# Designing a minibinder against a Clostridium integrase domain

The target is a phage integrase N-terminal SAM-like domain-containing protein from Clostridium.

Target sequence: MSELRNKMKMYMELKGYSSITIKYYLRNISNFAKFYNKSPQLLGEKEINGYLYYCITEKQLTERSVNIIYSTLKLLYTKILM

Starting binder sequence: QDYSNMSFEEVLTAAIERAKEEIRTSSPEDAPRALLSLMEEFMSKAKNVSEEEKDEIMDILFDLFTDELAEAFEAEARENQ

Computed backbone of the complex, before any changes:
């Protein structure tokens, strides 16, 4: 997690994200990994969809909040983990 | 807005009350960015609060004000894509 966290943080800093937004994205990644008790490198689209469903149905997060979590995970898998 | 001498509980209470005031007094367009600025301020100025305690405060604020903050995060993501 620490190397992945640092890569994500560095990428977002270079793109001009604020420090608070970076913390929120990193928190989303941590919560995703904790939910499955696995590194995100071992997870994929099935796990992403399951986690978003959990956020909607059990945590009852709004659509807007869930969209930010999805944006976090999309950025992670398309730019950092590729 | 002098976080420098405040304890964990004092910073948490002040941050929550300020966030509520910003939401109440700011326009819907301005409140999300105002909340981000408020959070940046306590992170930089709360000298008597450990980094772990700051992370706890951040988690609480994220949970309490998720929807208000999501608008700011969404706008920032559009600007940086």
């Amino acid at each position: 997690m620490s190397e992945l966290r640092n890569k994500m943080k560095m990428y977002m800093e270079l793109k001009g994200y604020s420090s608070i937004t970076i913390k929120y994205y990193l928190r989303n990644i941590s919560n995703f990994a904790k939910f499955y008790n696995k590194s995100p490198q071992l997870l994929g689209e099935k796990e992403i969809n399951g986690y978003l469903y959990y956020c909607i149905t059990e945590k009852q997060l709004t659509e807007r909040s869930v969209n930010i979590i999805y944006s976090t995970l999309k950025l992670l898998y398309t730019k950092i983990l590729m | 807005q002098d976080y420098s001498n405040m304890s964990f509980e004092e910073v948490l209470t002040a941050a929550i009350e300020r966030a509520k005031e910003e939401i109440r007094t700011s326009s819907p367009e301005d409140a999300p960015r105002a909340l981000l600025s408020l959070m940046e301020e306590f992170m930089s100025k709360a000298k008597n609060v450990s980094e772990e305690e700051k992370d706890e405060i951040m988690d609480i604020l994220f949970d309490l004000f998720t929807d208000e903050l999501a608008e700011a995060f969404e706008a920032e993501a559009r600007e940086n894509q």

All structures and mutation effects here come from computer predictions, not measurements.

## The binder's helices and target Ile20, Tyr24 and Arg64

What does Arg24→Glu/Asp67→Asn/Phe73→Ile do in binder helices 1 and 4? It is predicted to weaken binding. In the parent sequence, meaning the best design so far, Arg24 has no stable target contact, Asp67 hydrogen-bonds to target Thr62 and Ser65, and Phe73 rests against target Thr21, Tyr24 and Ile68. The variant cannot be placed reliably on the target and is dropped, with no single mutation identifiable as the cause.

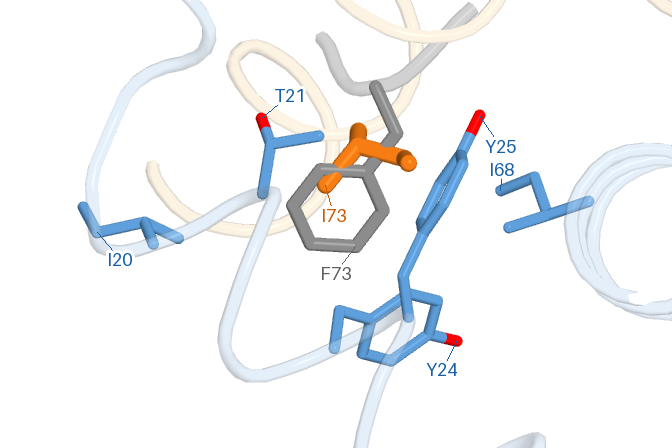
Phe73→Ile near target Thr21, Tyr24 and Ile68, with the old side chain gray, the new one orange and target residues blue. Throughout, dashed lines are the polar contacts of just the one model drawn; the description keeps to bonds found in a majority of the models.

How does Met39→Leu/Glu68→Val/Glu71→Phe fare in helices 2 and 4? It is predicted to improve binding greatly and becomes the parent sequence. Leu39 meets target Ile20 as methionine did, and binder position 68 still has no lasting contact. Phe71 gives up a salt bridge to target Arg64 but stays against it, while binder Thr66 gains a hydrogen bond to target Tyr24. Aromatic rings pair well with arginine, which may contribute, although the three mutations are not separated here.

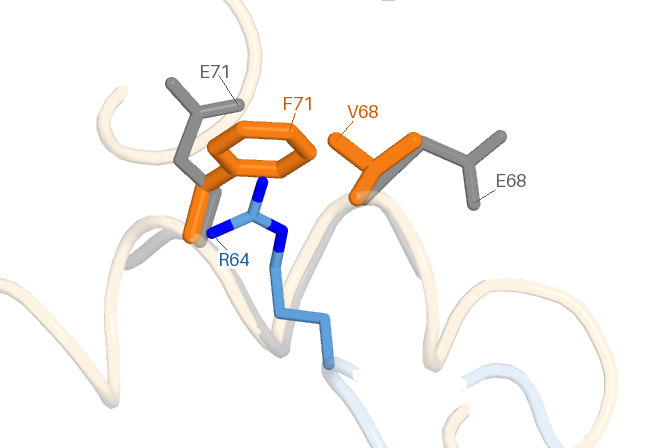
Glu71→Phe and Glu68→Val, shown with target Arg64.

What about Leu36→Tyr/Phe62→Tyr/Ala77→Ser, across helices 2 to 4? This is computed to be strongly unfavorable, and its pose is uncertain. In the parent sequence, Leu36 touches target Ile20, Phe62 lies across target Ile20, Lys23, Tyr24 and Arg27, and Ala77 only grazes the surface. Burying a hydroxyl without a partner is costly, which might count against either tyrosine.

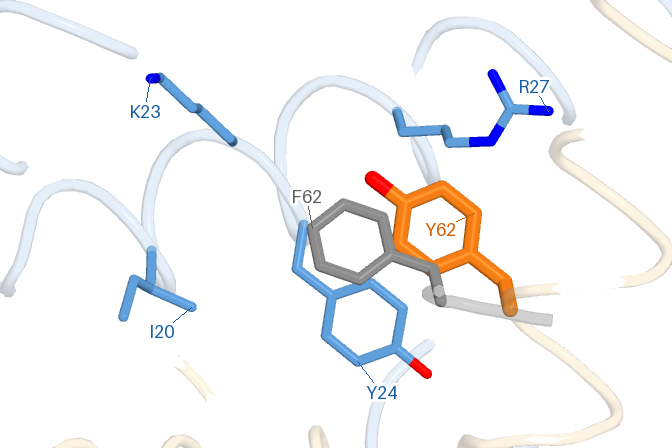
Phe62→Tyr among target Ile20, Lys23, Tyr24 and Arg27.

## Around target Ser18 and Thr21

What happens with Glu76→Asp alone, in helix 4? Binding is predicted to weaken sharply. The shorter acid keeps the hydrogen bonds to target Ser18 and Thr21 but no longer lies against target Tyr17, and binder Thr66 loses its bond to target Tyr24. Glutamate's extra reach appears to matter in this parent sequence.

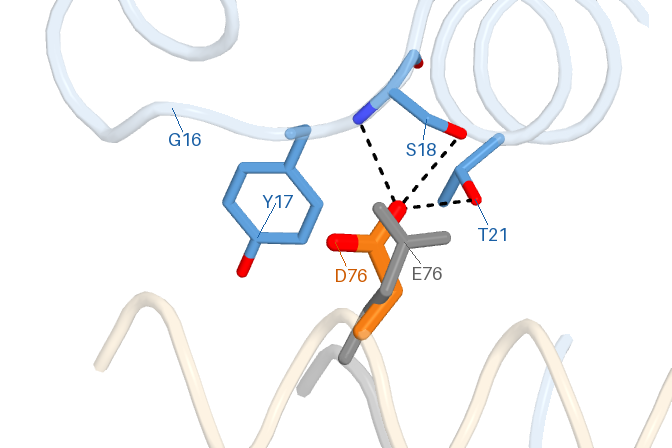
Glu76→Asp beside target Tyr17, Ser18 and Thr21.

How does Met43→Arg/Asp55→Tyr/Glu76→Leu compare, across helices 2 to 4? It is predicted to impair binding severely and yields no dependable pose. Met43 only brushes target Ile20 and Lys23, but Asp55 forms a salt bridge with that lysine. The variant removes this acid and adds a positive charge nearby, while leucine cannot supply Glu76's side-chain hydrogen bonds. Any of these could contribute.

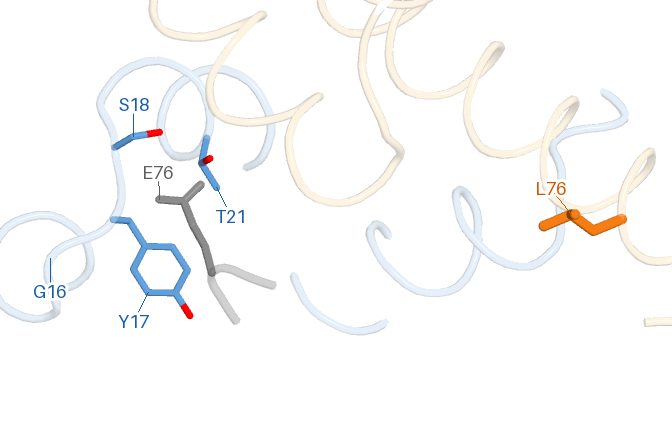
Glu76→Leu, overlaid on the parent pose near target Tyr17, Ser18 and Thr21.

What follows from Leu36→Trp/Phe73→Trp/Glu76→Thr, in helices 2 and 4? The combination is computed to be very unfavorable, with its placement unresolved. Tryptophan may be too bulky where Leu36 meets target Ile20 or where Phe73 meets target Tyr24, and threonine lacks the charge and reach of Glu76.

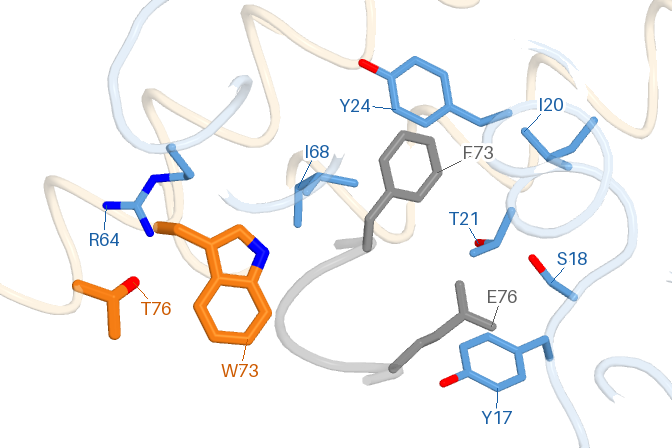
Phe73→Trp and Glu76→Thr, overlaid on the parent pose near target Ser18, Thr21, Tyr24 and Ile68.

## The surface between target Tyr24 and Ile68

Does Phe62→Tyr/Thr66→Lys/Phe73→Tyr, in helices 3 and 4, change the picture? It is predicted to weaken binding greatly, and no trustworthy pose emerges. All three original residues contact target Tyr24, the rings by packing and Thr66 by a hydrogen bond. Two added hydroxyls and a long, charged side chain may be hard to accommodate there.

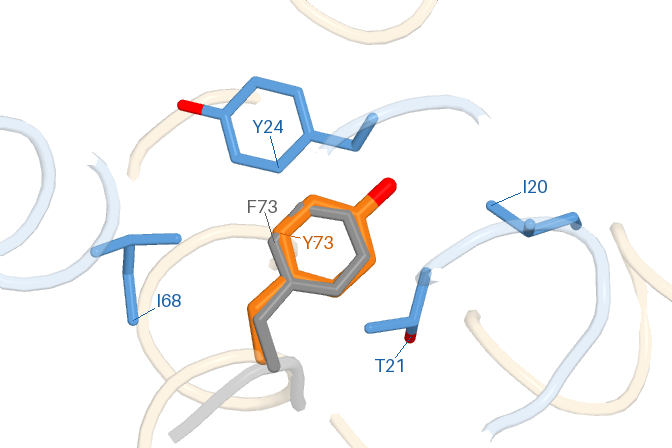
Phe73→Tyr with target Ile20, Thr21, Tyr24 and Ile68.

What does Ala70→Leu do in helix 4? It is predicted to impair binding. Alanine touches only target Arg64, whereas leucine also reaches target Tyr24, Ser65 and Ile68. Meanwhile, binder Thr66 and Asp67 lose their hydrogen bonds to target Tyr24 and Thr62, respectively. Despite its added contacts, the larger side chain may keep the helix from seating well.

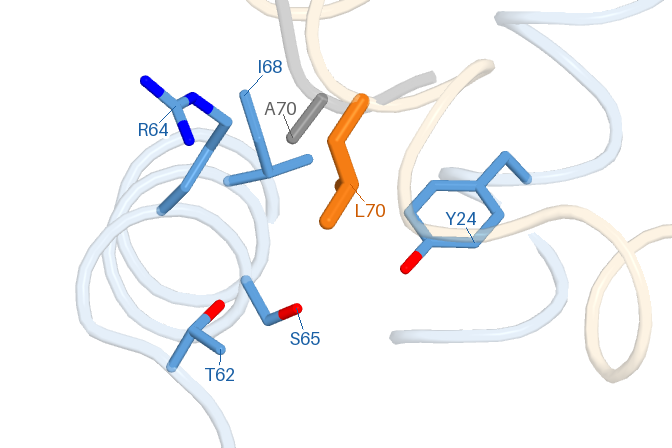
Ala70→Leu among target Tyr24, Arg64, Ser65 and Ile68.

And Phe73→Ile by itself, one turn along? This is computed to be strongly unfavorable. Isoleucine keeps the ring's partners and adds target Tyr25, but the hydrogen bonds from binder Thr66 to target Tyr24 and from binder Asp67 to target Ser65 disappear. The cost may lie in how the helix settles around a branched side chain.

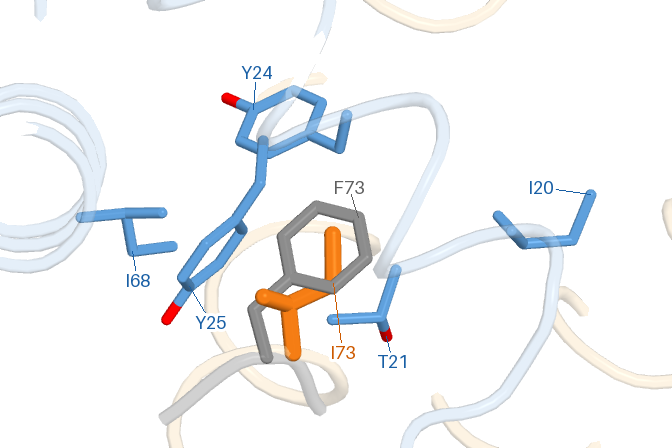
Phe73→Ile with target Thr21, Tyr24, Tyr25 and Ile68.

## The edges at target Tyr17 and Arg64

What is the effect of Asn80→His, at the end of helix 4? It is predicted to strengthen binding and is carried forward. Asparagine contacts only target Tyr17. Histidine also lies against target Lys15 and Gly16 and hydrogen-bonds to that lysine's backbone. A polar ring probably suits this loop by offering both a flat face and a bonding nitrogen.

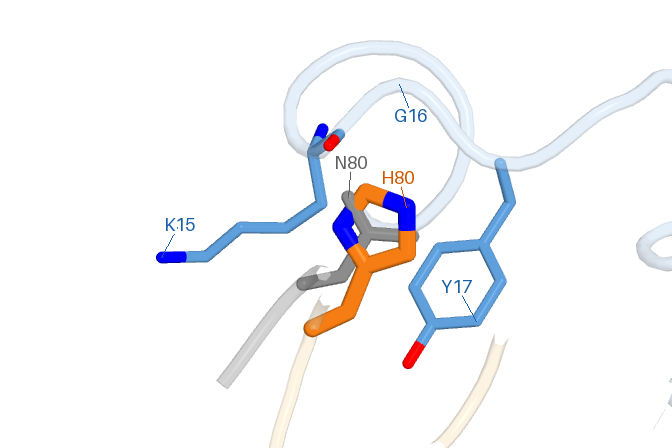
Asn80→His beside target Lys15, Gly16 and Tyr17.

How does the updated parent sequence take Leu36→Trp/Phe71→Met/Glu74→Phe? Predicted binding is much weaker, and the variant's position is uncertain. Both Phe71 and Glu74 lean on target Arg64, the acid also forming a salt bridge. Disrupting that arrangement could be costly, as could the added bulk beside target Ile20.

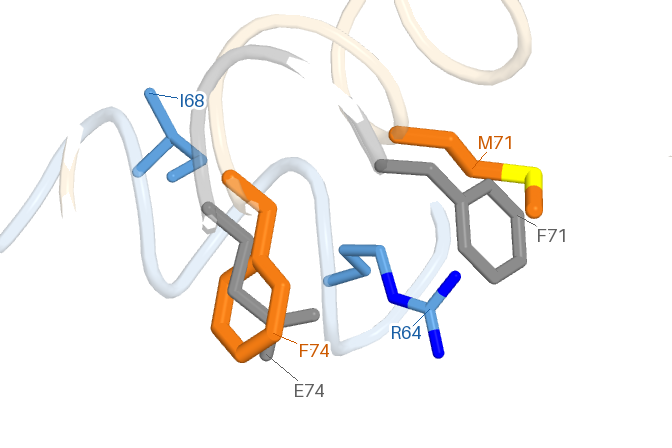
Glu74→Phe and Phe71→Met with target Arg64 and Ile68.

What comes of Glu40→Leu/Ala70→Ile/His80→Asn, in helices 2 and 4? It is predicted to impair binding greatly, leaving no reliable pose. The variant replaces Glu40 beside target Ile20, enlarges the alanine facing target Arg64 and removes the histidine at the target loop. The earlier single mutations make the latter two plausible causes.

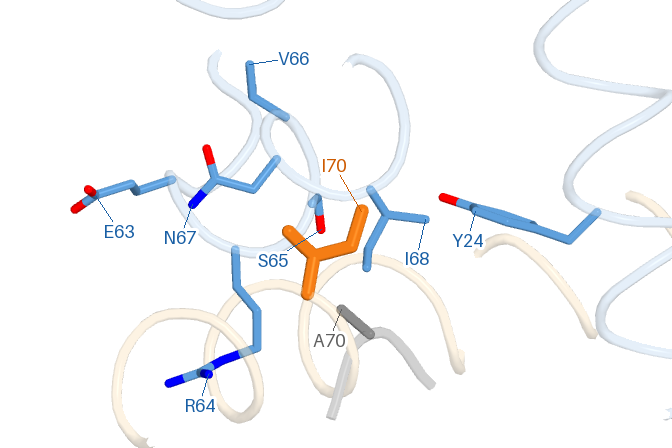
Ala70→Ile, overlaid on the parent pose near target Tyr24, Arg64, Ser65 and Ile68.

## The patch around target Ile20 and Lys23

How does Leu39→Phe/Phe62→Tyr/Phe73→Arg perform, across helices 2 to 4? It is computed to be highly unfavorable and cannot be positioned with confidence. All three original side chains touch target Ile20 in this parent sequence. Extra bulk, a hydroxyl and a charge may fit poorly in that hydrophobic cluster.

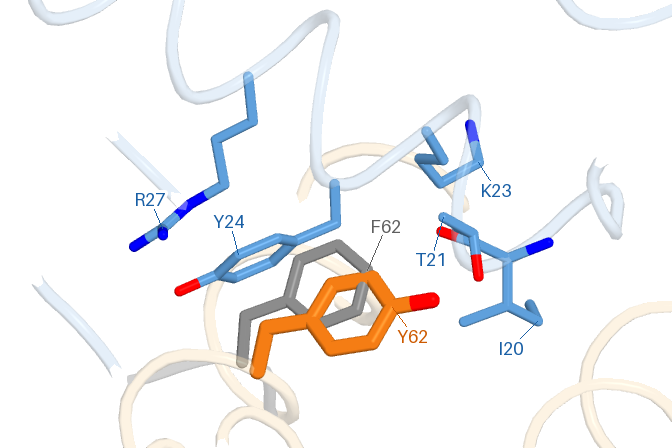
Phe62→Tyr, overlaid on the parent pose among target Ile20, Lys23, Tyr24 and Arg27.

What about Glu40→Leu/Asp55→Met/Gln81→Glu, in helices 2 and 3 and the tail? Binding is predicted to weaken markedly, with no clear pose. Glu40 adjoins target Ile20, and Gln81 scarcely reaches target Tyr17. Losing Asp55's salt bridge to target Lys23 is one possible cause, but it is not tested alone.

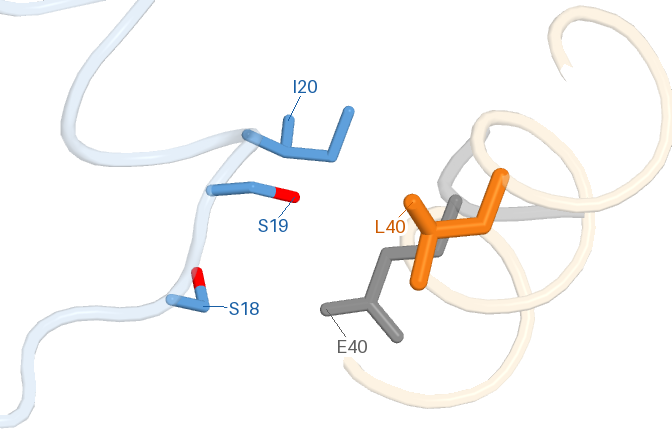
Glu40→Leu, overlaid on the parent pose beside target Ser18, Ser19 and Ile20.

## Along binder helix 4 and its neighbors

What does Ala70→Leu do with His80 present? It is predicted to impair binding severely. Leucine again extends beyond target Arg64 to target Tyr24, Ser65 and Ile68, this time with no contacts lost elsewhere. Broken hydrogen bonds therefore cannot explain both results, and crowding is the more consistent inference.

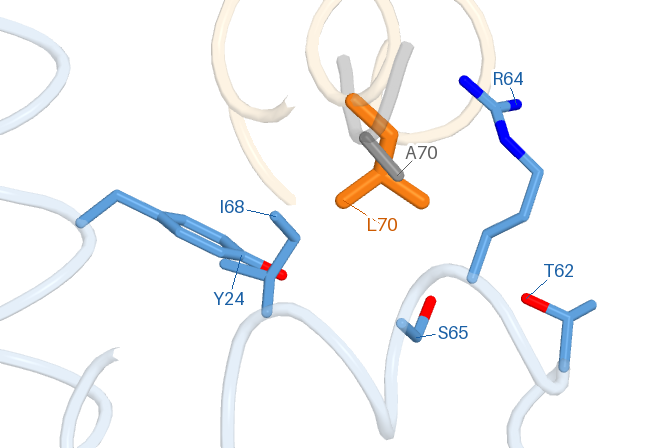
Ala70→Leu with target Tyr24, Thr62, Arg64, Ser65 and Ile68.

Where does Leu39→Met/Met43→Arg/Asp67→Glu lead, in helices 2 and 4? It is computed to be very unfavorable, and its pose is unreliable. Methionine returns beside target Ile20, arginine replaces a residue touching target Lys23, and the acid bonded to target Thr62 grows longer. Charge repulsion or altered hydrogen-bond geometry might be responsible.

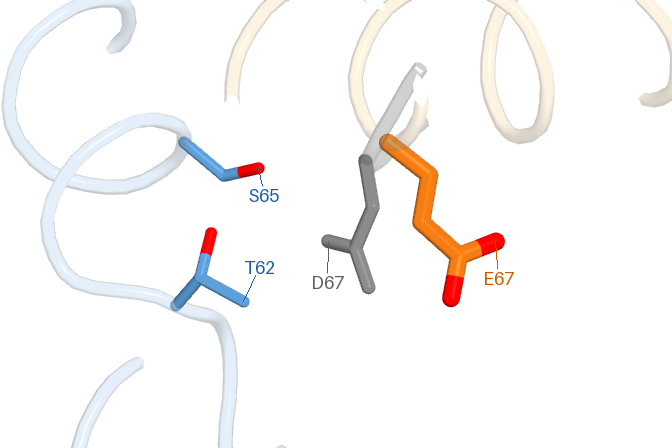
Asp67→Glu, overlaid on the parent pose near target Thr62 and Ser65.

How does Met58→Leu/Phe73→Ile/His80→Leu fare in helices 3 and 4? It is predicted to weaken binding. Leu58 preserves the contacts with target Ile20 and Lys23. Ile73, however, loses target Ile20 and Thr21, Leu80 loses both packing and the hydrogen bond at target Lys15, and binder Glu76 leaves target Tyr17. This sparser contact along helix 4 may account for the result.

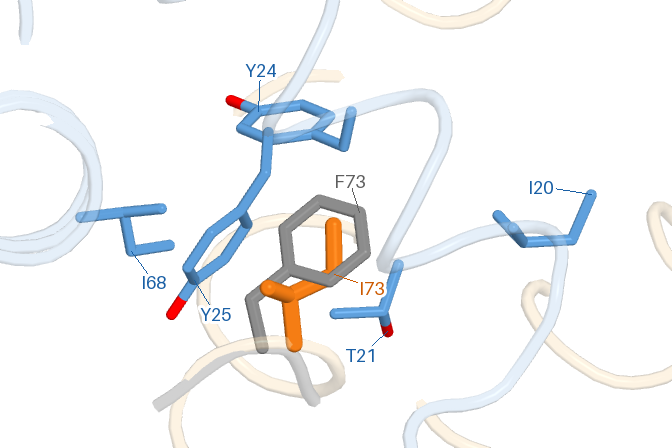
Phe73→Ile near target Ile20, Thr21, Tyr24 and Ile68.

What happens with Phe8→Ala/Phe73→Val/Glu76→Asp, in helices 1 and 4? It is predicted to improve binding and becomes the parent sequence. Binder position 8 has no stable target contact before or after. Val73 exchanges target Ile20 for Tyr25, and Asp76 leaves target Tyr17 while still bonding to target Thr21 and the Ser18 backbone.

Elsewhere, binder Leu36 gains packing and Glu40 a hydrogen bond at target Ser18, and binder Glu51 forms a salt bridge with target Lys23. Binder Met43 leaves that lysine, and His80 loses its bond to target Lys15. Since Glu76→Asp alone is computed to be strongly unfavorable in an earlier parent sequence, the smaller side chains may work together to reseat the binder. None can take the credit individually.

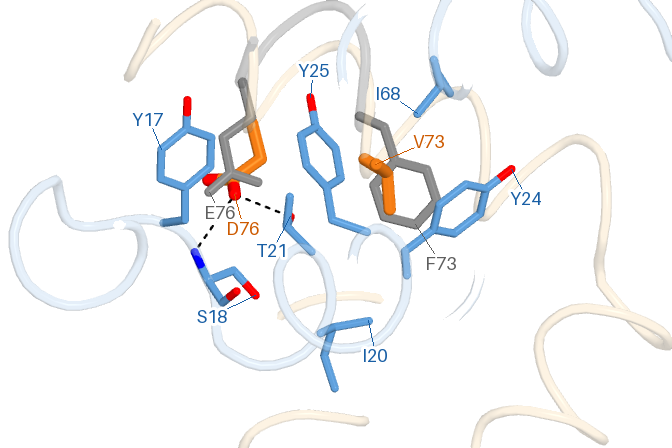
Phe73→Val and Glu76→Asp with target Ser18, Thr21, Tyr24, Tyr25 and Ile68.

What does Phe71→Lys do in helix 4? It is predicted to weaken binding greatly and is not kept. Phenylalanine rests on target Arg64, whereas lysine finds no steady partner. The binder shifts, losing contacts that include Glu40's hydrogen bond to target Ser18. Losing the ring and bringing a like charge toward the arginine probably both matter.

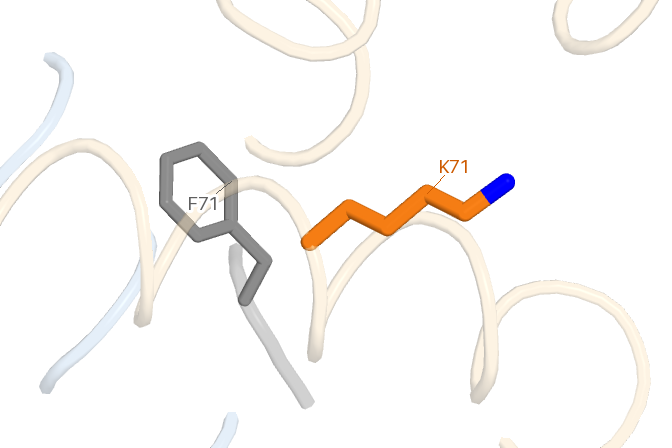
Phe71→Lys, with the parent binder overlaid on the variant's pose and no target residues drawn.

## The whole interface

The best design carries Phe8→Ala/Met39→Leu/Glu68→Val/Glu71→Phe/Phe73→Val/Glu76→Asp/Asn80→His, which together are predicted to strengthen binding greatly over the start.

Final binder sequence: QDYSNMSAEEVLTAAIERAKEEIRTSSPEDAPRALLSLLEEFMSKAKNVSEEEKDEIMDILFDLFTDVLAFAVEADAREHQ

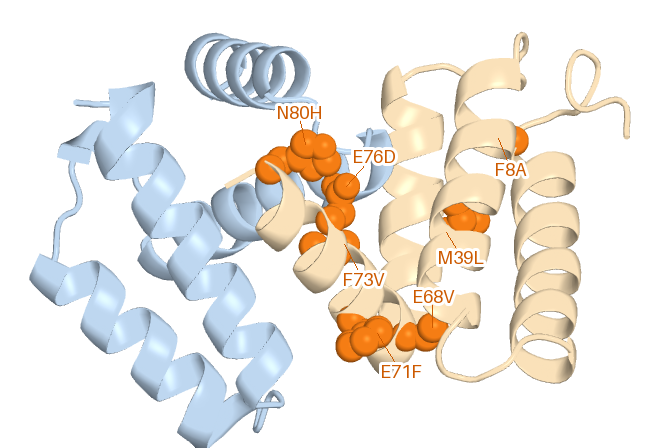
The final complex, with the target pale blue, the binder pale orange and side chains that differ from the start as orange spheres.

The predictions favor hydrophobic cover for target Ile20 from binder Leu36, Leu39, Met58 and Phe62, with that ring also reaching target Tyr24. Acids border this patch: binder Glu51 and Asp55 pair with target Lys23, and binder Asp59 and Asp63 with target Arg27. These preferences rest on modelled contacts and combined mutations, not on single changes.

On binder helix 4, they favor a small Ala70, an aromatic Phe71 and an acidic Glu74 around target Arg64. Binder position 73 suits a hydrophobic side chain against target Tyr24 and Ile68, and position 76 an acid that bonds to target Ser18 and Thr21. Their preferred sizes appear to depend on context: Phe73 with Glu76, or Val73 with Asp76 alongside Ala8. Binder His80 suits the loop at target Gly16 and Tyr17.

The predictions argue against bulk at binder position 70 and lysine at 71. Less directly, they disfavor tyrosine at 62, large rings at 36, arginine at 43 and removing the acids at 55 or 76. They also favor judging the fit as a whole, since a side chain that touches more of the target can still weaken predicted binding.